# Reading an antibody interface on a polymer-forming cytoskeletal protein

The surface our antibody covers is a patch of β-strands and adjoining loops, where aromatic and aliphatic side chains lie among charged ones. It belongs to a polymer-forming cytoskeletal protein from a Verrucomicrobiota bacterium, and the sequence may represent just one domain.

The target: MKSVAGAEADSANAEIPGSGSGTFSVWGDVRLTADAFLRARVQGNVQAAKKLVLAPSAEVSGRVQGGDVCVQGKIEGGLEATGQVWIQAGATLRKQCVAQALRIEPGSDFRGELRVGVVRA

The starting antibody Fv: VH: EVKLLESGGGLVQPGGSLKLSCAASGFTDDFFLMNWVRQAPGKGLEWIGEIISDNGTTNYTPSLKDKFIISRDNAKNTLYLQMIKVRSEDTALYYCVRIDLFPGMTISWGQGTLVTVSA VL: QAVVTQESALTTSPGETVTLTCRSSTGAVTRRHLANWVQEKPDHLFTGLIGGTSYRNPGVPARFSGSLIGDKAALTITGAQTEDEAIYFCALWHNGGWVFGGGTKLTVL

In silico complex, binder last:
């Protein structure tokens, strides 16, 4: 397991399938300024400025904030998106989901408050 | 609609080199991966490698690492595959493949360009 | 290295449901393998169908679906049509690279 403390990335392409084979862990908050395919386990919060895909291997213990968000992994601290959210089969989302629009696939595991159509810029 | 057009294939002698191009158009966003894949006559598909659009990082099938260089000219929206010291087993159709990552993984294929390695 | 295995050939009839499978030599196929399905028609015309296990690509007919069944990735064609006669490849993301299966020739009679 590879680890870093707190992270900020101007490009999240290092988290794309081609960035290596190991599971990546972060202790602290992550700020993503570009579109991101996150494969890391984060013990903290994630704030993404743009599109965010949490890969199946991604696990975030804290809150996730983003623009348009596709959840394929696990979020334990809730999700607040300014745009659209897609929760795919196999994904786990806890606490809350706030989105402009939401699609939940069968086989996803959502538990918490759902607020759709209420968006903050 | 994404369109991919490979070019630069042709006849090359063993030990030679060749640079393939893939012109890309029809993009709807900038969050994608570009790949090269080949298919030798009568064989299956083999992934050569990828280049990440935002930072230019490359990743290759390990056995092919020293045979190919993937690069990109962002201004021309063009992907390249440099082939080095080609051998007869490198005879194949070479495909440019785009993978868009949002909202789900979407795969676009080019039509391929033929490389023939012959003395 | 991983070997990805598909049925070499399957035969079906129009209107029938057929399932193609994709197995990894290293163990069960999971969502982390990001299974992709690609259709090849003559001559060497490739079309992406399914990405990331189950995501049907835009423009792909609804009769195509992707899933995990047991320890394999699966492509299911519900109500096969004659134009579905093709070779179908799966690809799995394995140890930092894509690995293709050998392809399944689907015949629709």
């Amino acid at each position: 397991m590879k680890s870093v403390a707190g992270a900020e990335a101007d490009s999240a392409n290092a988290e794309i399938p081609g960035s290596g084979s190991g599971t990546f862990s972060v202790w602290g908050d992550v700020r993503l300024t570009a579109d991101a395919f996150l494969r890391a386990r984060v013990q903290g919060n994630v704030q993404a400025a743009k599109k965010l895909v949490l890969a199946p291997s991604a696990e975030v213990s804290g809150r996730v904030q983003g623009g348009d968000v596709c959840v394929q992994g696990k979020i334990e601290g809730g999700l607040e998106a300014t745009g659209q959210v897609w929760i795919q089969a196999g994904a786990t989302l806890r606490k809350q989901c706030v989105a402009q629009a939401l699609r939940i696939e069968p086989g996803s595991d959502f538990r918490g408050e759902l607020r759709v159509g209420v968006v903050r810029a | 609609e994404v369109k991919l057009l490979e070019s630069g294939g042709g006849l090359v002698q063993p030990g030679g080199s060749l640079k393939l191009s893939c012109a890309a158009s029809g993009f709807t966003d900038d969050f994608f991966l570009m790949n090269w894949v080949r298919q030798a006559p009568g064989k299956g598909l083999e992934w050569i490698g990828e280049i990440i659009s935002d930072n230019g990082t490359t990743n290759y099938t390990p056995s092919l690492k020293d045979k190919f260089i993937i690069s990109r000219d962002n201004a021309k929206n063009t992907l390249y595959l440099q082939m080095i010291k080609v051998r007869s087993e490198d005879t194949a159709l070479y495909y440019c493949v785009r993978i868009d990552l949002f909202p789900g993984m979407t795969i676009s294929w080019g039509q391929g360009t033929l490389v023939t390695v012959s003395a | 290295q991983a070997v990805v295995t598909q049925e070499s050939a399957l035969t079906t009839s129009p209107g029938e449901t057929v399932t193609l499978t994709c197995r990894s030599s290293t163990g069960a196929v999971t969502r982390r393998h990001l299974a992709n399905w690609v259709q090849e028609k003559p001559d060497h015309l490739f079309t992406g169908l399914i990405g990331g296990t189950s995501y049907r690509n835009p423009g792909v007919p609804a009769r195509f679906s992707g899933s995990l069944i047991g320890d394999k990735a699966a492509l299911t064609i519900t109500g096969a049509q004659t134009e579905d006669e093709a070779i179908y490849f799966c690809a799995l993301w394995h140890n930092g690279g894509w690995v293709f299966g050998g392809g399944t020739k689907l015949t629709v009679l």

Every structure and every change in binding here comes from computation, and none has been measured. Numbering runs sequentially along each chain. H: and L: mark the antibody's heavy and light chains, and residues without a prefix belong to the target.

At the outset, H:Phe31, H:Leu101, H:Phe102 and H:Pro103 cover strand residues including Phe37, Val53 and Trp86, while CDR-L1 gathers around Pro56. Each round makes one substitution in the incumbent, the best design so far.

## 1. H:D29F

Does the H:D29F variant gain or lose affinity for the target? It is predicted to lose affinity.

In CDR-H1, H:Asp29 forms a salt bridge with Lys51. Phenylalanine has no charge to offer that lysine, so losing the pair is a plausible cause. The variant cannot be placed on the target with confidence, however, so its contacts are unknown. We keep the starting design.

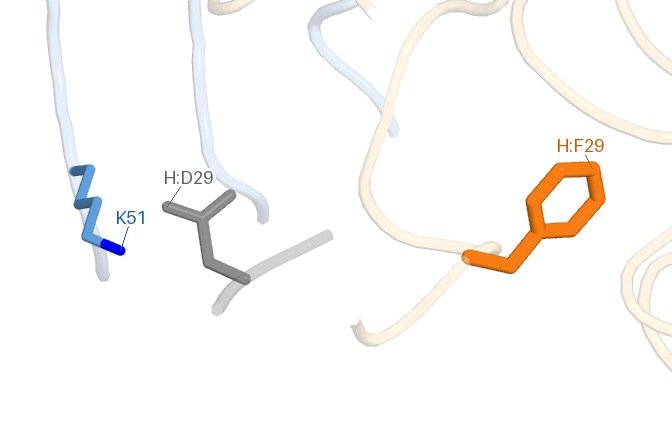
H:D29F near Lys51, with the variant laid onto the earlier pose, the old side chain in gray, the new one in orange and the target in blue. These views use one predicted model apiece and draw its polar contacts as dashes; the discussion ignores those that don't recur across predictions.

## 2. H:I52D

Would H:I52D tend to improve or spoil binding? In the model it improves binding greatly.

H:Ile52, in CDR-H2, only grazes Ile16. Aspartate instead accepts a hydrogen bond from the backbone of Asn13. The pose shifts, bringing H:Phe31 against Ala12, H:Leu33 against Asn13, and H:Asn55 into a hydrogen bond with Ser11. A smaller, polar side chain may suit this spot better than a hydrophobic one with little to pack against. This variant becomes the incumbent.

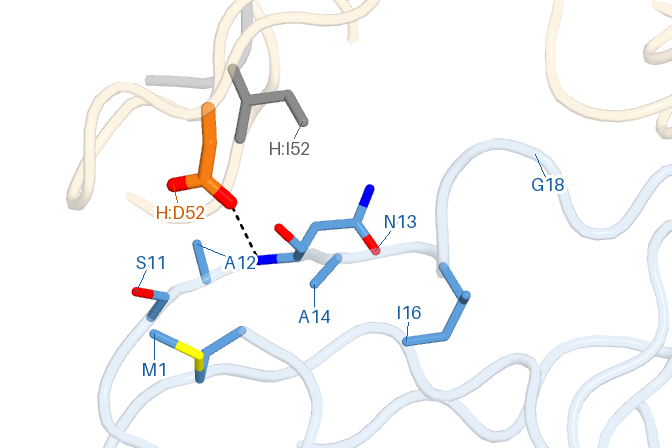
H:I52D beside target residues including Ser11, Ala12, Asn13 and Ile16.

## 3. H:F31L

What would you estimate for H:F31L: is binding improved, impaired or maintained? It is likely impaired, and by a large predicted margin.

The ring of H:Phe31 in CDR-H1 touches Ala12, Asp35, Ala36, Phe37, Lys51 and Val53. Leucine retains only Ala36 and Phe37. As the antibody moves, the contacts of H:Leu33, H:Asp52 and H:Asn55 with Asn13 and Ser11 also disappear. Being hydrophobic seems insufficient here, where a broad, flat ring can span the patch. Phenylalanine stays.

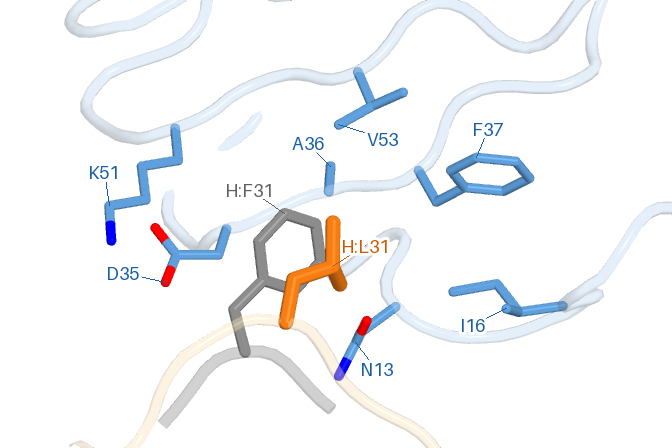
H:F31L with Asp35, Ala36, Phe37, Lys51 and Val53.

## 4. L:L34E

Is the L:L34E variant worse at binding than the incumbent? No, it is predicted to be better.

L:Leu34 in CDR-L1 rests against Phe37 and Pro56. Glutamate preserves that packing and adds a salt bridge to Arg39, apparently suiting a place where a nonpolar surface borders a positive charge. The pose changes, and H:Phe31 leaves Ala12 while H:Leu33 and H:Asp52 leave Asn13. Those contacts from round 2 therefore look dispensable. We carry L:Glu34 forward.

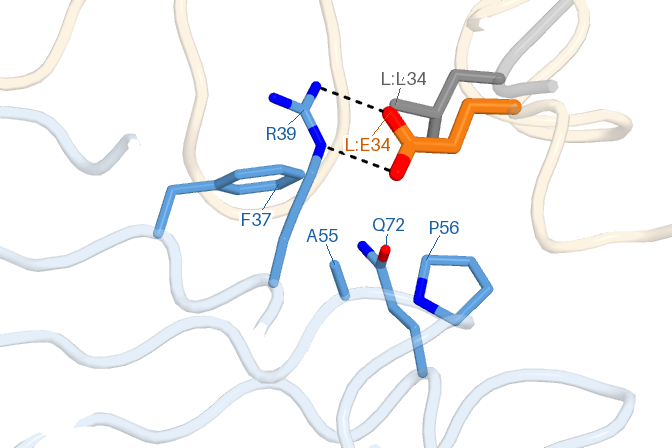
L:L34E with Phe37, Arg39 and Pro56.

## 5. H:D29E

Is it true that H:D29E would leave binding unaffected? Yes, predicted binding is essentially unaffected.

Both acids pair with Lys51. Glutamate escapes the aspartate's closeness to the like-charged Asp35, but in the shifted pose H:Asp30 approaches Asp35 instead. L:Tyr55 also gains contact with Trp86 as H:Phe102 loses it. Taken with round 1, this suggests that the negative charge matters more than the side chain's length. The incumbent stands.

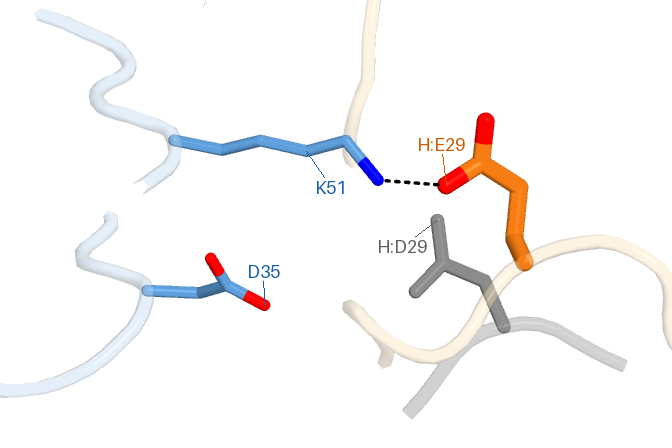
H:D29E near Asp35 and Lys51.

## 6. H:D54T

Does H:D54T bring a gain or a loss of affinity? Neither, as the computed affinity is about the same.

This CDR-H2 position just brushes Ala34, whether it holds aspartate or threonine. The charge has no evident partner, which may be why removing it costs nothing. We keep H:Asp54.

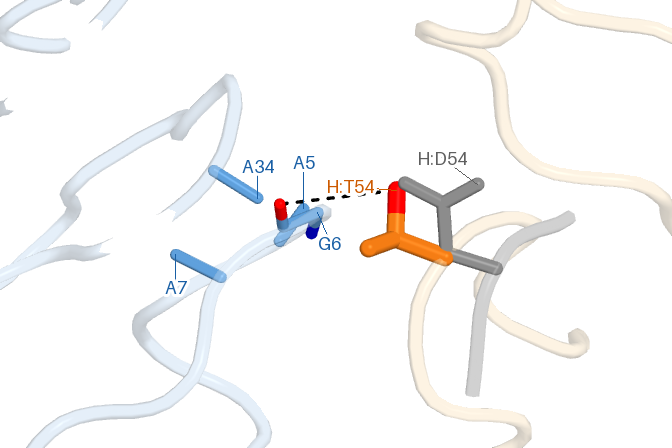
H:D54T with Ala5, Gly6, Ala7 and Ala34.

## 7. L:R31I

Can you tell me whether L:R31I tends to improve or spoil binding? It is expected to spoil it badly.

L:Arg31 in CDR-L1 stretches across Pro56 and Gly90, whereas isoleucine reaches only Pro56. The antibody repositions, gaining a backbone hydrogen bond between H:Pro103 and Gln88 but setting H:Asp30 near the like charge of Asp35. Arginine's length and polar tip probably matter, since in the starting design it also hydrogen-bonds to the backbone of Gln72 and Gly90, which an isoleucine side chain cannot do. The substitution is dropped.

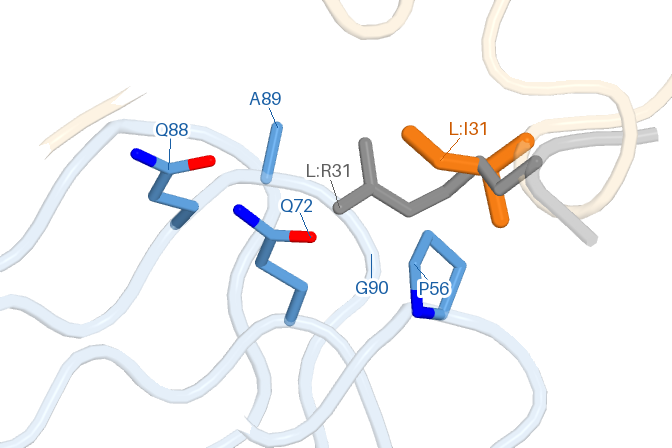
L:R31I with Pro56, Gln72, Gln88, Ala89 and Gly90.

## 8. H:G104T

Make an estimate: does H:G104T improve, impair or maintain binding? By the prediction, it likely improves it.

H:Gly104 in CDR-H3 has no consistent contact with the target, and threonine only lightly touches Gln88. The larger change is in CDR-L2, where L:Tyr55 now packs against Gln88 and Glu105 and hydrogen-bonds to the latter. The benefit may be indirect, with threonine restricting a flexible loop and helping the tyrosine settle. This is our new incumbent.

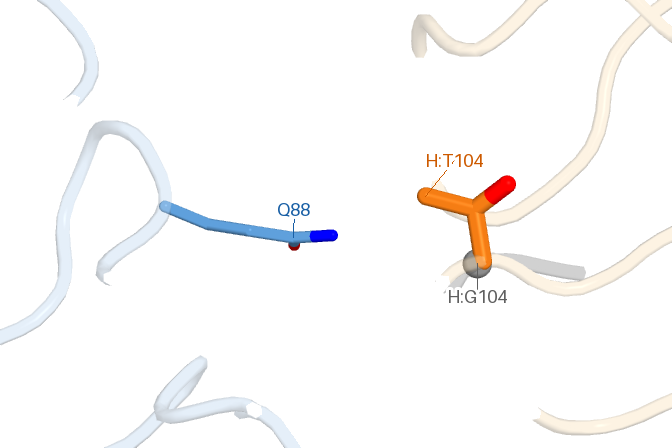
H:G104T beside Gln88.

## 9. L:E34D

Does the L:E34D variant bind less well than the incumbent? Yes, its modelled binding is far worse.

Aspartate has the same charge but is one methylene shorter. It keeps Pro56 and loses both the packing on Phe37 and the salt bridge to Arg39. In the altered pose, H:Phe102 leaves Val69, H:Met105 leaves Phe37 and L:Arg31 slides from Pro56 to Ala89. A salt bridge from H:Glu50 to Arg39 and a backbone hydrogen bond from H:Pro103 to Gln88 fail to compensate.

Leucine managed the packing, glutamate adds the charge pair, and aspartate loses Phe37 without reaching Arg39. Charge seems useful here only at the proper reach, so glutamate stays.

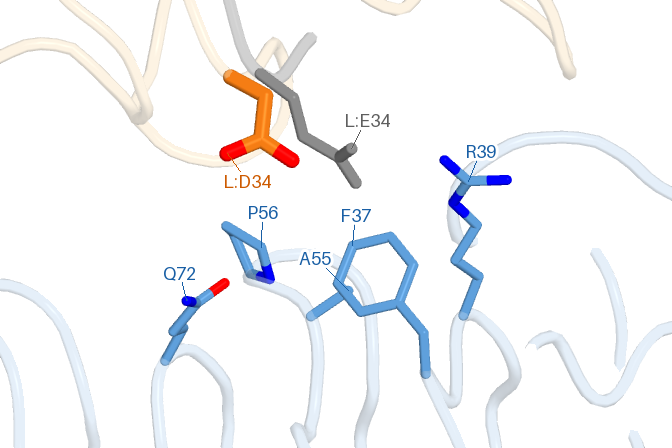
L:E34D with Phe37, Arg39 and Pro56.

## 10. H:F32L

Would H:F32L leave binding as it is? Yes, the model finds essentially no effect.

Neither phenylalanine nor leucine makes lasting contact with the target from this CDR-H1 position. The same exchange was costly next door in round 3, which suggests that a ring's value depends on what it faces. The incumbent is retained.

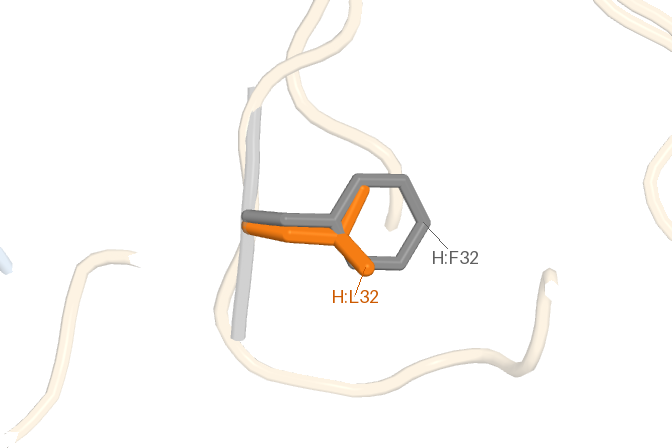
H:F32L, with no target residue close enough to be drawn.

## 11. L:R32K

Tell me, does the L:R32K variant gain or lose affinity? Neither, for predicted affinity hardly changes.

L:Arg32 in CDR-L1 lies against Ser57 and forms a salt bridge with Glu59. Lysine keeps Ser57 and picks up Pro56, but the bridge is gone. Either the new packing offsets the loss or the bridge contributes little. We stay with arginine.

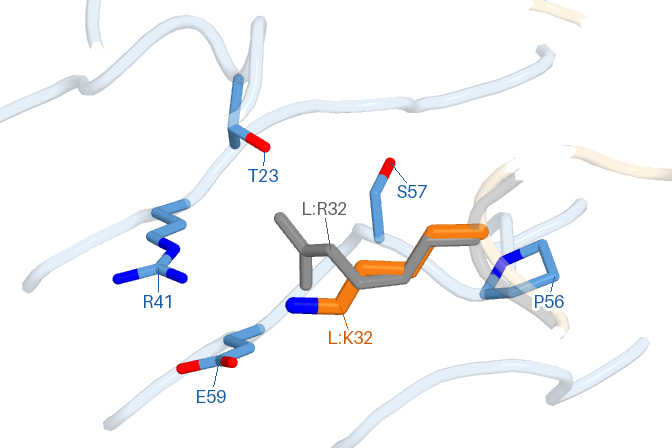
L:R32K with Pro56, Ser57 and Glu59.

## 12. H:D54S

Should H:D54S tend to improve binding or spoil it? In the calculation it seems to do neither.

Serine, like aspartate and threonine, merely skims Ala34. These small polar residues appear interchangeable at this fringe of the interface, and H:Asp54 remains.

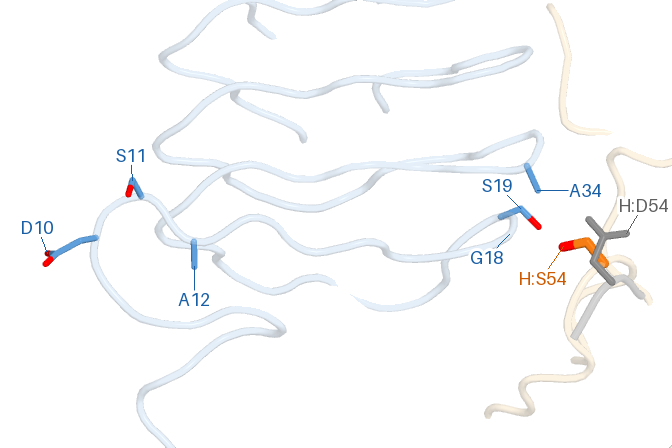
H:D54S with target residues including Asp10, Ser11, Ala12 and Ala34.

## 13. H:N55S

What is your estimate for H:N55S: improved, impaired or maintained binding? Binding is predicted to be maintained.

H:Asn55 in CDR-H2 no longer has its hydrogen bond to Ser11, or any steady contact. Serine makes glancing contact with Asp10 and Ser11, apparently too faint to matter. The incumbent holds.

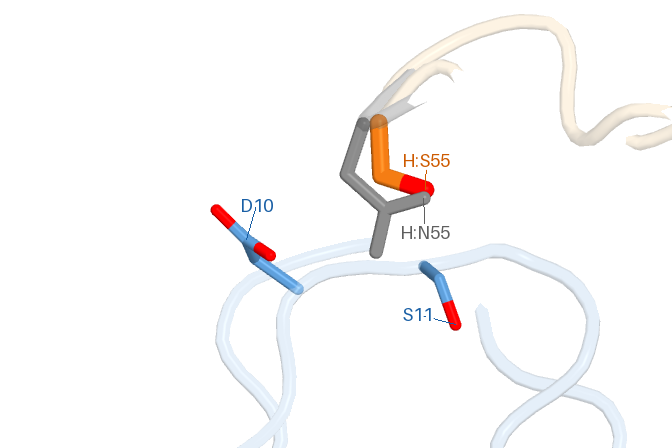
H:N55S near Asp10 and Ser11.

## 14. H:D52T

Is the H:D52T variant a worse binder than the incumbent? No, they are comparable in predicted binding.

H:Asp52 now has no stable partner on the target, and threonine only brushes Ser11, Ala12 and Asn13. So the acid itself is not required in this background. The gain in round 2 may owe more to replacing isoleucine with something smaller and polar, though the contacts do not settle this. Aspartate is kept.

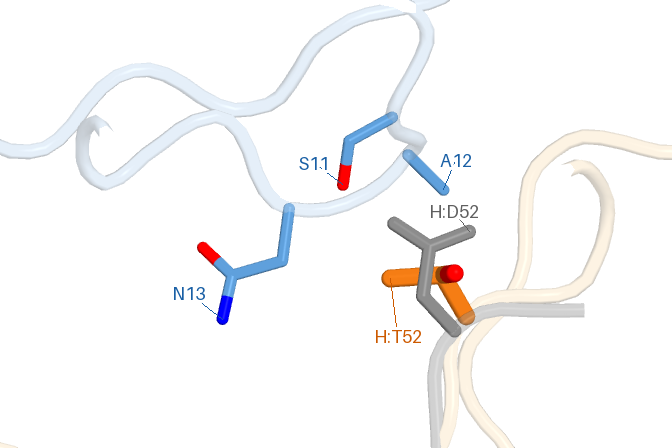
H:D52T with Ser11, Ala12 and Asn13.

## What this target wants from a binder

The best design carries H:I52D, L:L34E and H:G104T. It is predicted to bind far better than the starting antibody, with a confidently modelled interface.

Its sequence: VH: EVKLLESGGGLVQPGGSLKLSCAASGFTDDFFLMNWVRQAPGKGLEWIGEIDSDNGTTNYTPSLKDKFIISRDNAKNTLYLQMIKVRSEDTALYYCVRIDLFPTMTISWGQGTLVTVSA VL: QAVVTQESALTTSPGETVTLTCRSSTGAVTRRHEANWVQEKPDHLFTGLIGGTSYRNPGVPARFSGSLIGDKAALTITGAQTEDEAIYFCALWHNGGWVFGGGTKLTVL

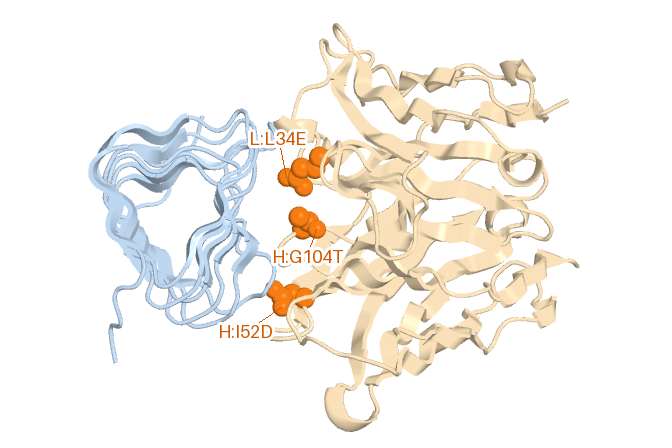
The whole final complex, with the target in pale blue, the antibody in pale orange and the side chains that differ from the start as orange spheres.

The predictions favor an aromatic ring at H:31, spread over Phe37, Val53 and their neighbors. H:Leu101, H:Phe102, H:Pro103 and H:Met105 extend that hydrophobic cover as far as Trp86, although they go untested. Around this center, the models prefer an acid at H:29 for Lys51, glutamate at L:34 for Phe37 and Arg39, and arginine at L:31 for Pro56 and the backbone at Gln72 and Gly90. Threonine is favored over glycine at H:104, with L:Tyr55 engaging Gln88 and Glu105, and a small polar residue is favored at H:52.

H:32, H:54, H:55 and L:32 tolerate the modest changes tried. What the predictions warn against is trading the acid at H:29 for a hydrophobic ring, or losing reach at H:31, L:31 or L:34, even when the replacement looks chemically conservative.